# Side-chain changes in a minibinder against endoribonuclease YbeY

The target was endoribonuclease YbeY from Cyanobacteriota.

Target sequence: MQVDVHIQWDLEDRAIPSSLVENVLKQAHQITAVTWQSWFQHWFEHLQPSISPIQTYELSLLLTDDAAIQNLNATYRHLDRPTDVLAFATLDLTEQPTDLWSEMPVELGDIIISVETAAQQAQEQQHPLPQELAWLATHGLLHLLGWDHPTPERLQDMLAQQQLLINLTNVSAATS

Starting binder sequence: SPQLKHDYMKRILKRAADSFREWAEEEGSPAMLALVERIEAVDPDDYDGDELQDEVNEFFREAAEIDRAAR

Predicted starting complex, target first:
């Protein structure tokens, strides 16, 4: 099982960050691209998706602000999604290059996270920002893999699966 | 660990309230709003992790019944 995660930051172009935004950026940057790659690799090893015949996937993770994610939400989702995370799944497209999947990675799509909203939620939950970012990333990943939560039962199932994935993120730190 | 279970259930309780409120407002469900108010009145610190899990499971069962009745 192999996943390649393209990490992109869309926060570094801000002219003058507030002291809150500066602290948020410092905490978010503590999760390196290597760490993100390792987390997604463990999550895929647990999930074992069967979409790729060669068990090889790629996806994009964009870490951005509230304004950028709200513009994406308004443009593509008509504002009925939360502003904390968006997922644009290629599996939702009408046509897919399934004939290429035996030779190339399956591109799952994009996960977009507002780091500003994630920081607010982490503070409300009284846990570190990296833990909230991982939580939102797992939510986006499950959406890329075709999960949805139109009912309370399916929401509960999705939240339980996210917790299993988060446990993989924290297990090595707890056992050393 | 018992603290990790409690932290998880506290997180789930908050996310459930937020999601159910959003659904209640979109669909105009007084029953779902009433459930949300009960969830938001819970003080997680009054419960251990197992007790909080039982409460969360019951809230989800109630939400499921409200949702099915509206379909």
């Amino acid at each position: 099982m192999q996943v390649d995660v393209h990490i992109q930051w869309d926060l570094e172009d801000r002219a003058i960050p507030s002291s809150l935004v500066e602290n948020v950026l410092k905490q978010a940057h503590q999760i390196t691209a290597v760490t993100w790659q390792s987390w997604f690799q463990h999550w895929f090893e647990h999930l074992q998706p069967s979409i790729s015949p060669i068990q090889t996937y790629e996806l994009s993770l964009l870490l951005t602000d509230d304004a950028a994610i709200q513009n994406l939400n308004a443009t593509y989702r008509h504002l009925d999604r939360p502003t904390d995370v968006l997922a644009f799944a290629t599996l939702d497209l009408t046509e897919q290059p399934t004939d290429l999947w035996s030779e190339m990675p399956v591109e799952l799509g994009d996960i977009i996270i507002s780091v500003e909203t994630a920081a607010q939620q982490a503070q409300e939950q009284q846990h570190p920002l990296p833990q909230e970012l991982a939580w939102l990333a797992t939510h986006g990943l499950l959406h890329l893999l075709g999960w949805d939560h139109p009912t309370p039962e399916r929401l509960q199932d999705m939240l339980a699966q996210q917790q299993l994935l988060i446990n993989l993120t924290n297990v090595s730190a707890a056992t050393s | 660990s018992p603290q990790l279970k409690h932290d998880y259930m506290k997180r789930i309780l908050k996310r459930a309230a937020d999601s159910f409120r959003e659904w209640a407002e979109e669909e105009g469900s007084p029953a779902m709003l009433a459930l949300v108010e009960r969830i938001e009145a819970v003080d997680p610190d009054d419960y251990d992790g197992d007790e909080l899990q039982d409460e969360v499971n019951e809230f989800f069962r109630e939400a499921a019944e409200i949702d099915r009745a509206a379909r």

All structures and effects on binding were computed predictions, not measurements.

## E to R at position 22 and W to L at position 23

The model indicated that E to R at position 22 with W to L at position 23 greatly weakened the interface relative to the starting design, the first reference. In binder helix 1, E22 had made no lasting contact, while W23 had rested against target T151, P152 and L155. The mutant could not be placed reliably. Losing the broad indole ring was a plausible cause, though neither change was tested alone.

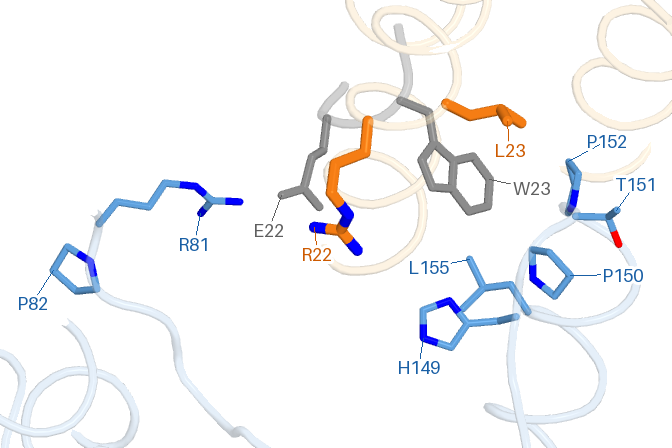
W to L at position 23 and E to R at position 22, with old side chains gray, new ones orange, and target residues including R81, P152 and L155 blue. Dashes in these pictures mark polar contacts in a single prediction; a bond that most other predictions lack is treated as absent in the text.

## F to L at position 20

Set against the reference, the mutant with F to L at position 20 was inferior in predicted binding. The phenyl ring had lain against target P152, which leucine only grazed. Binder S19 gained contact with target L155, but this apparently did not make up for leucine's shorter reach.

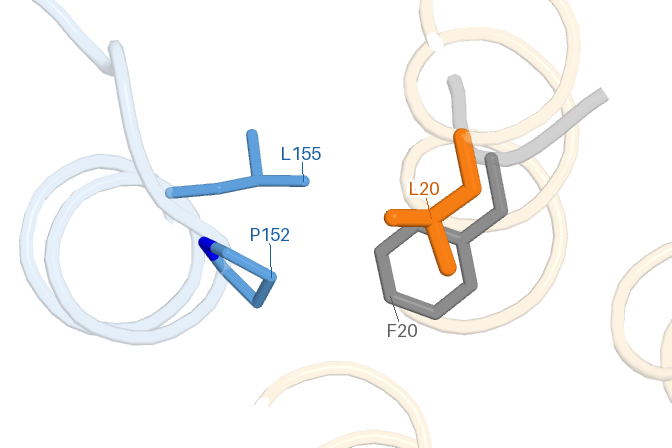
F to L at position 20, beside target P152 and L155.

## F to Q at position 60

With F to Q at position 60, predicted affinity sank far below that of the reference. From binder helix 3, F60 had covered target P152, L155 and Q156, and the mutant had no dependable bound arrangement. A polar amide was probably a poor match for the nonpolar proline and leucine.

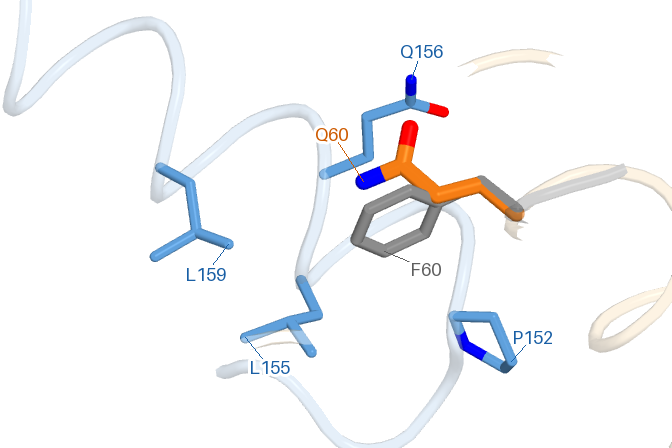
F to Q at position 60, overlaid on the reference pose near target P152, L155 and Q156.

## A to M at position 16 and W to Y at position 23

Relative to the reference, A to M at position 16 with W to Y at position 23 was predicted to strongly disfavor complex formation. Neither residue at position 16 touched the target consistently. Tyrosine lost the tryptophan's packing against target T151, P152 and L155 and merely brushed P150. This suggested that a smaller aromatic ring was insufficient, although methionine may have contributed.

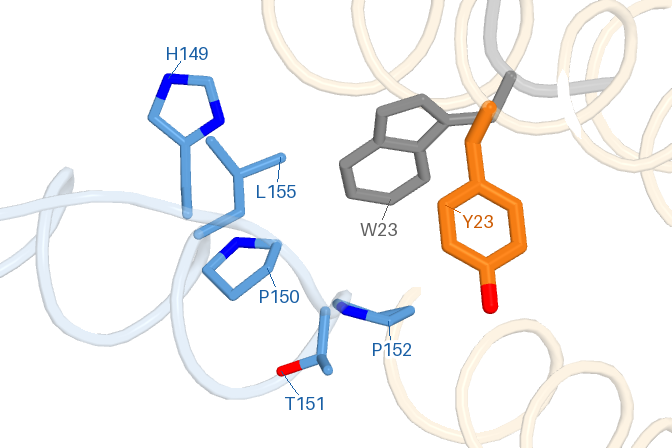
W to Y at position 23, near target P150, T151, P152 and L155.

## S to Q at position 19

With S to Q at position 19, the binder ranked above the reference in predicted binding. Serine had scarcely reached target L155, whereas glutamine packed against it and hydrogen-bonded to target H149. The longer side chain apparently supplied both a nonpolar stem and a well-placed polar tip. This mutant became the reference.

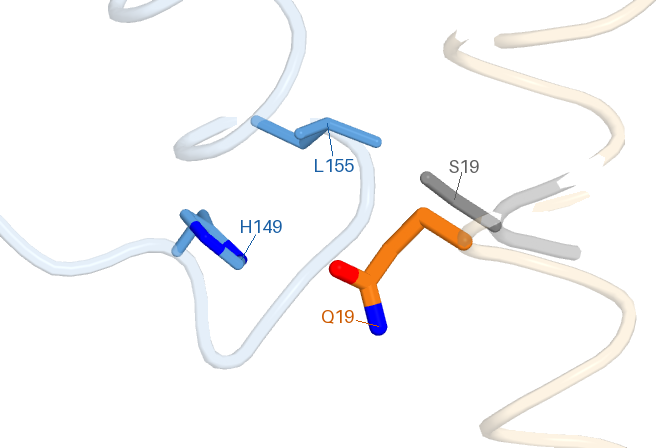
S to Q at position 19, beside target H149 and L155.

## F to W at position 20 and F to E at position 60

With F to W at position 20 and F to E at position 60 in place, modelled engagement of the target was far worse than the reference's. Both phenylalanines had contacted target P152 and L155, with F60 also reaching Q156. No convincing complex emerged. Burying a carboxylate there was probably costly, but the bulkier tryptophan could also have interfered.

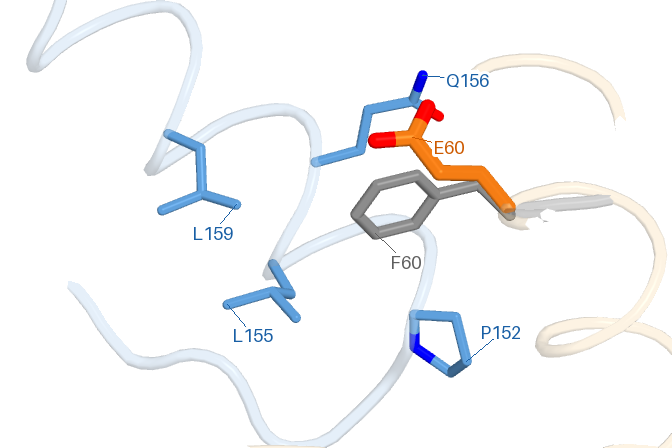
F to E at position 60, overlaid on the reference pose near target P152, L155 and Q156.

## Q to M at position 19 and F to W at position 60

According to the model, Q to M at position 19 with F to W at position 60 severely weakened the interface, and the binder's placement became uncertain. Methionine lacked the amide that had bonded to target H149, and tryptophan may have been too large for the site at target P152, L155 and Q156. The two effects could not be separated.

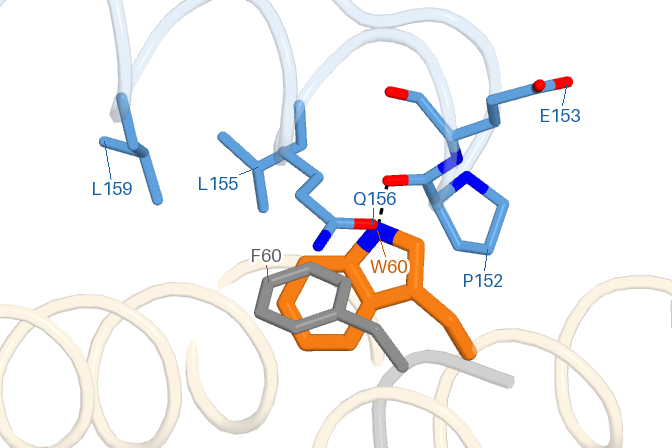
F to W at position 60, near target P152, L155 and Q156.

## K to H at position 14

The mutant with K to H at position 14 was indistinguishable from the reference in computed binding. Histidine leaned on target Q125 as lysine had, suggesting that this contact did not need a full positive charge. Lysine was retained.

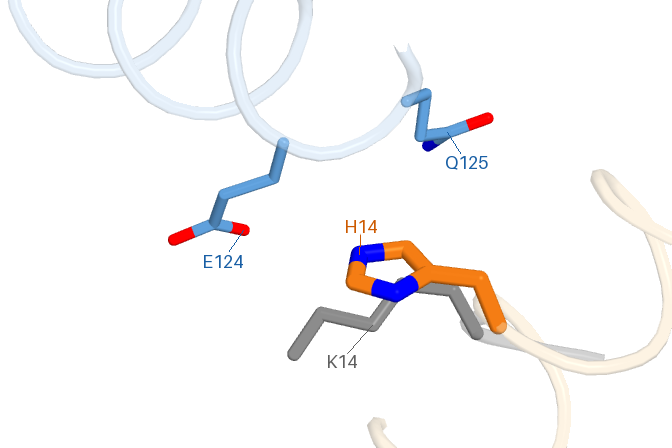
K to H at position 14, beside target E124 and Q125.

## K to N at position 14

With K to N at position 14, expected affinity stayed about level with the reference. The shorter asparagine only skimmed target Q125, so packing from this position probably contributed little. The change was not kept.

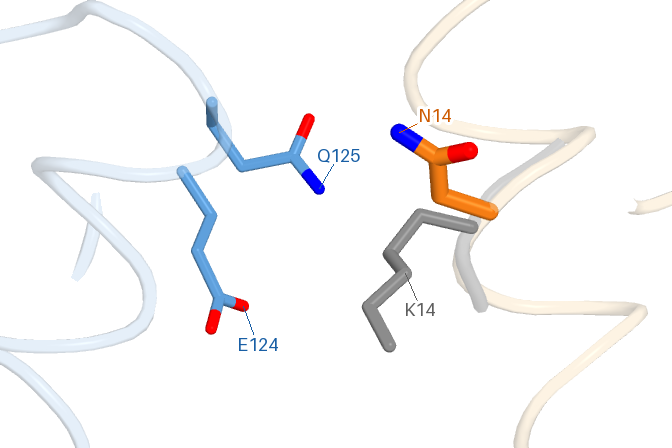
K to N at position 14, beside target E124 and Q125.

## R to K at position 11

Relative to the reference, R to K at position 11 seemed to leave modelled complex formation unaffected. Arginine had packed against target Q125 and W135 and hydrogen-bonded to H127 and Q163. Lysine kept the H127 and W135 contacts, lost both glutamines and formed a salt bridge with target E132, while binder Y8 reached target I166. Gains and losses apparently balanced, and arginine stayed.

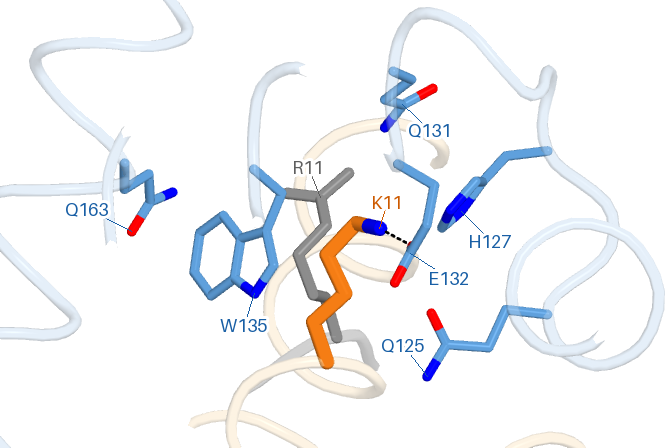
R to K at position 11, among target H127, E132, W135 and Q163.

## F to Y at position 60

With F to Y at position 60, the binder was predicted to rank far below the reference. Phenylalanine's fit against target P152, L155 and Q156 gave way to an unreliable placement. Tyrosine added only a hydroxyl, so the site probably lacked either room or a hydrogen-bonding partner for it.

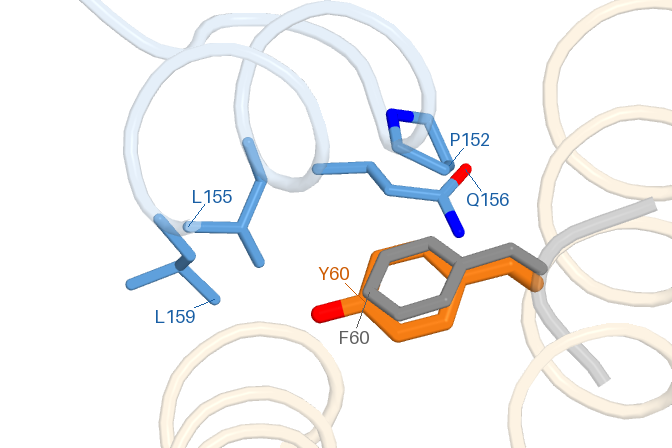
F to Y at position 60, near target P152, L155, Q156 and L159.

## R to K at position 11 and F to D at position 60

With R to K at position 11 and F to D at position 60, the target was engaged far worse in the model than by the reference. No trustworthy pose remained from which to read contacts. Since the lysine change alone had been neutral, the likely cause was aspartate, short and charged where a ring had covered target P152 and L155.

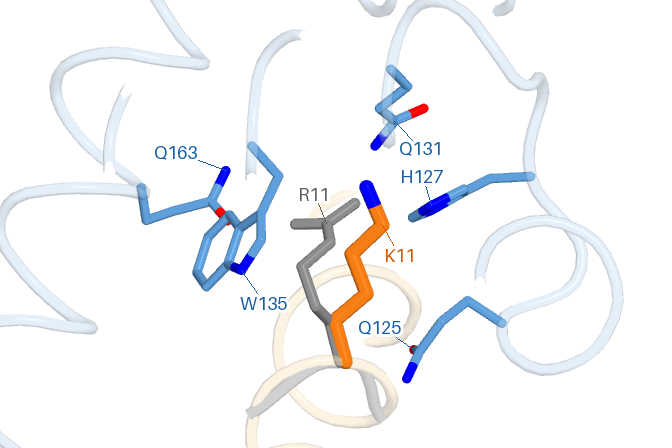
R to K at position 11, overlaid on the reference pose near target H127, W135 and Q163.

## R to Q at position 61

The model suggested that R to Q at position 61 left the interface about as strong as before. Despite adjoining binder F60, neither residue made a persistent target contact. A salt bridge between binder E22 and target R81 disappeared without evident cost. The reference was unchanged.

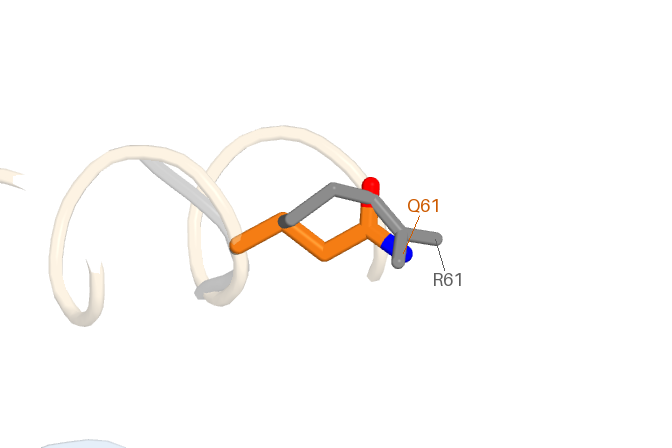
R to Q at position 61, with no target residue close enough to be drawn.

## L to F at position 4 and Y to M at position 8

Compared with the reference, the mutant with L to F at position 4 and Y to M at position 8 was superior in predicted binding. Leucine had made no stable contact, but phenylalanine reached target I166 and N167. Methionine kept tyrosine's contact with target Q163 and added W135.

Elsewhere, binder R11 gained a salt bridge to target E132 and binder R15 a hydrogen bond to target H149, while binder F20 lost target L155. Broader packing at the start of helix 1 plausibly explained the gain, though neither change could be credited alone. Both entered the new reference.

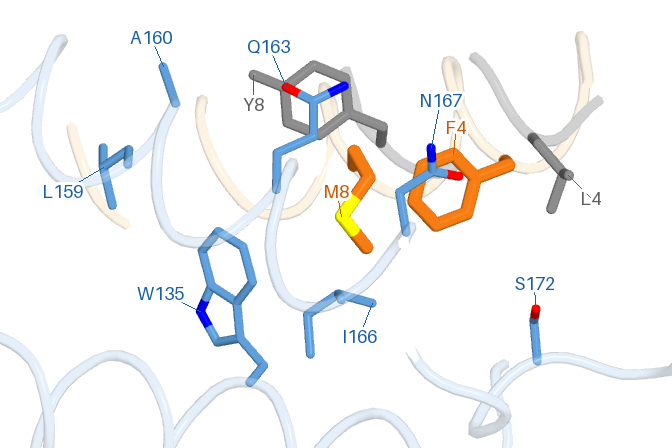
Y to M at position 8 and L to F at position 4, near target W135, Q163, I166 and N167.

## M to H at position 9 and K to L at position 10

With M to H at position 9 and K to L at position 10, expected affinity fell below the reference. Position 9 only grazed target Q163 either way. Lysine had lain along target Q125 and hydrogen-bonded to its backbone, and leucine did neither. Binder R11 also lost packing against target H127, and binder R15 its bond to target H149, although binder F20 regained target L155. Losing lysine seemed the likelier cause, but that change was not isolated.

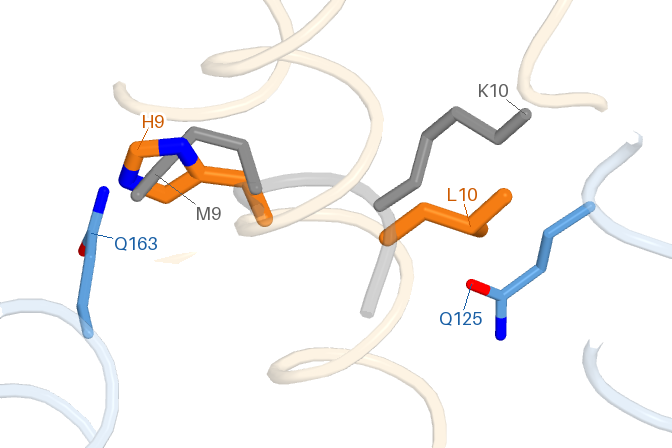
K to L at position 10 and M to H at position 9, near target Q125 and Q163.

## I to T at position 12

Relative to the reference, I to T at position 12 was predicted to favor complex formation. Threonine kept isoleucine's contact with target L159 but lost W135, so its own contacts did not explain the gain. Binder M8 now reached target Q131, and binder R11 added a backbone hydrogen bond with target Q125 and packing against E132 while losing its hydrogen bond to H127. The smaller residue may have let its neighbors settle differently. This mutant became the reference.

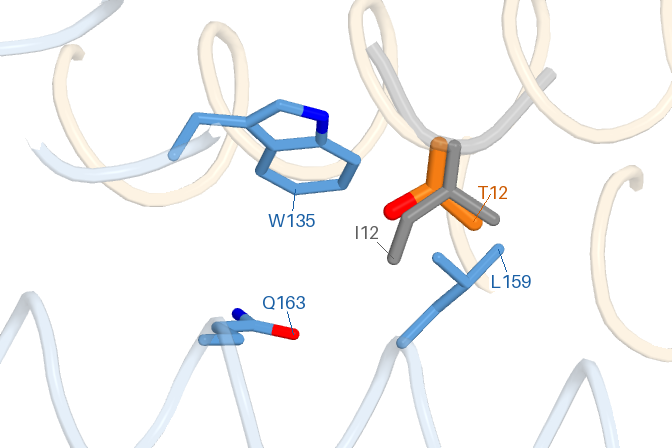
I to T at position 12, near target W135, L159 and Q163.

## K to Y at position 10 and R to A at position 11

With K to Y at position 10 and R to A at position 11, the binder ranked below the reference in computed binding. Tyrosine still lay against target Q125 but lost the backbone bond. Alanine gave up arginine's bond with target Q125 and salt bridge with E132, and hardly reached Q125, H127 or W135. Binder M8 and R15 also lost contacts, and new packing by binder F4 and M9 apparently did not compensate. Either change could have contributed, and neither was kept.

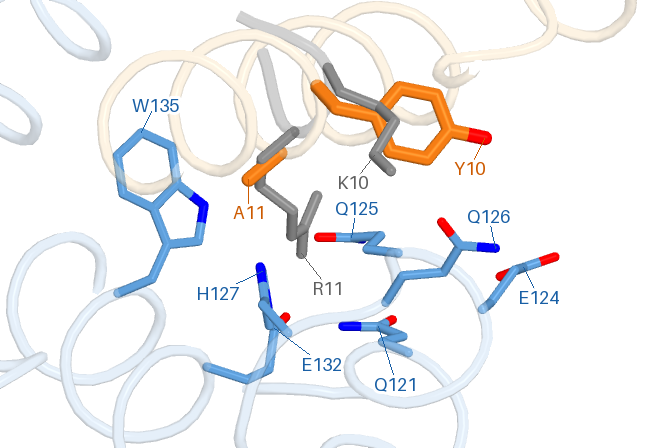
R to A at position 11 and K to Y at position 10, near target Q125, H127, E132 and W135.

## The final design and what the predictions favored

The best design combined L to F at position 4, Y to M at position 8, I to T at position 12 and S to Q at position 19. Its predicted binding was far better than the starting design's, with a confidently modelled interface.

Final binder sequence: SPQFKHDMMKRTLKRAADQFREWAEEEGSPAMLALVERIEAVDPDDYDGDELQDEVNEFFREAAEIDRAAR

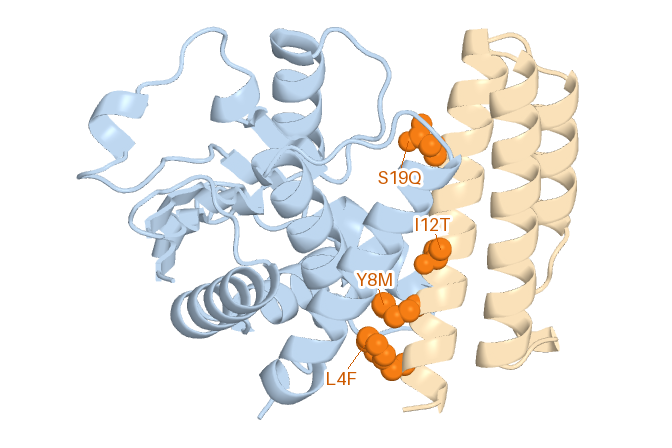
The whole final complex, with the target pale blue, the binder pale orange and side chains that differ from the start as orange spheres.

The predictions favored aromatic cover over target P152 and L155, supplied by binder F20, W23 and F60. Position 60 appeared to need phenylalanine specifically: glutamine and tyrosine each fared far worse alone, as did the double mutants carrying tryptophan or an acid. Every mutant with a smaller residue at position 20 or 23 also lost ground. Beside this cluster, glutamine was favored at position 19, where it reached both target H149 and L155.

Earlier in helix 1, the predictions favored the hydrophobic pair F4 and M8 against target I166 and W135, and the smaller threonine at position 12. They also favored long, positively charged residues at positions 10 and 11, facing target Q125 and E132, with either lysine or arginine serving at 11. Positions 14 and 61 tolerated the changes tried. The predictions argued mainly against disturbing the aromatic cluster or replacing the basic side chains at positions 10 and 11 with uncharged ones.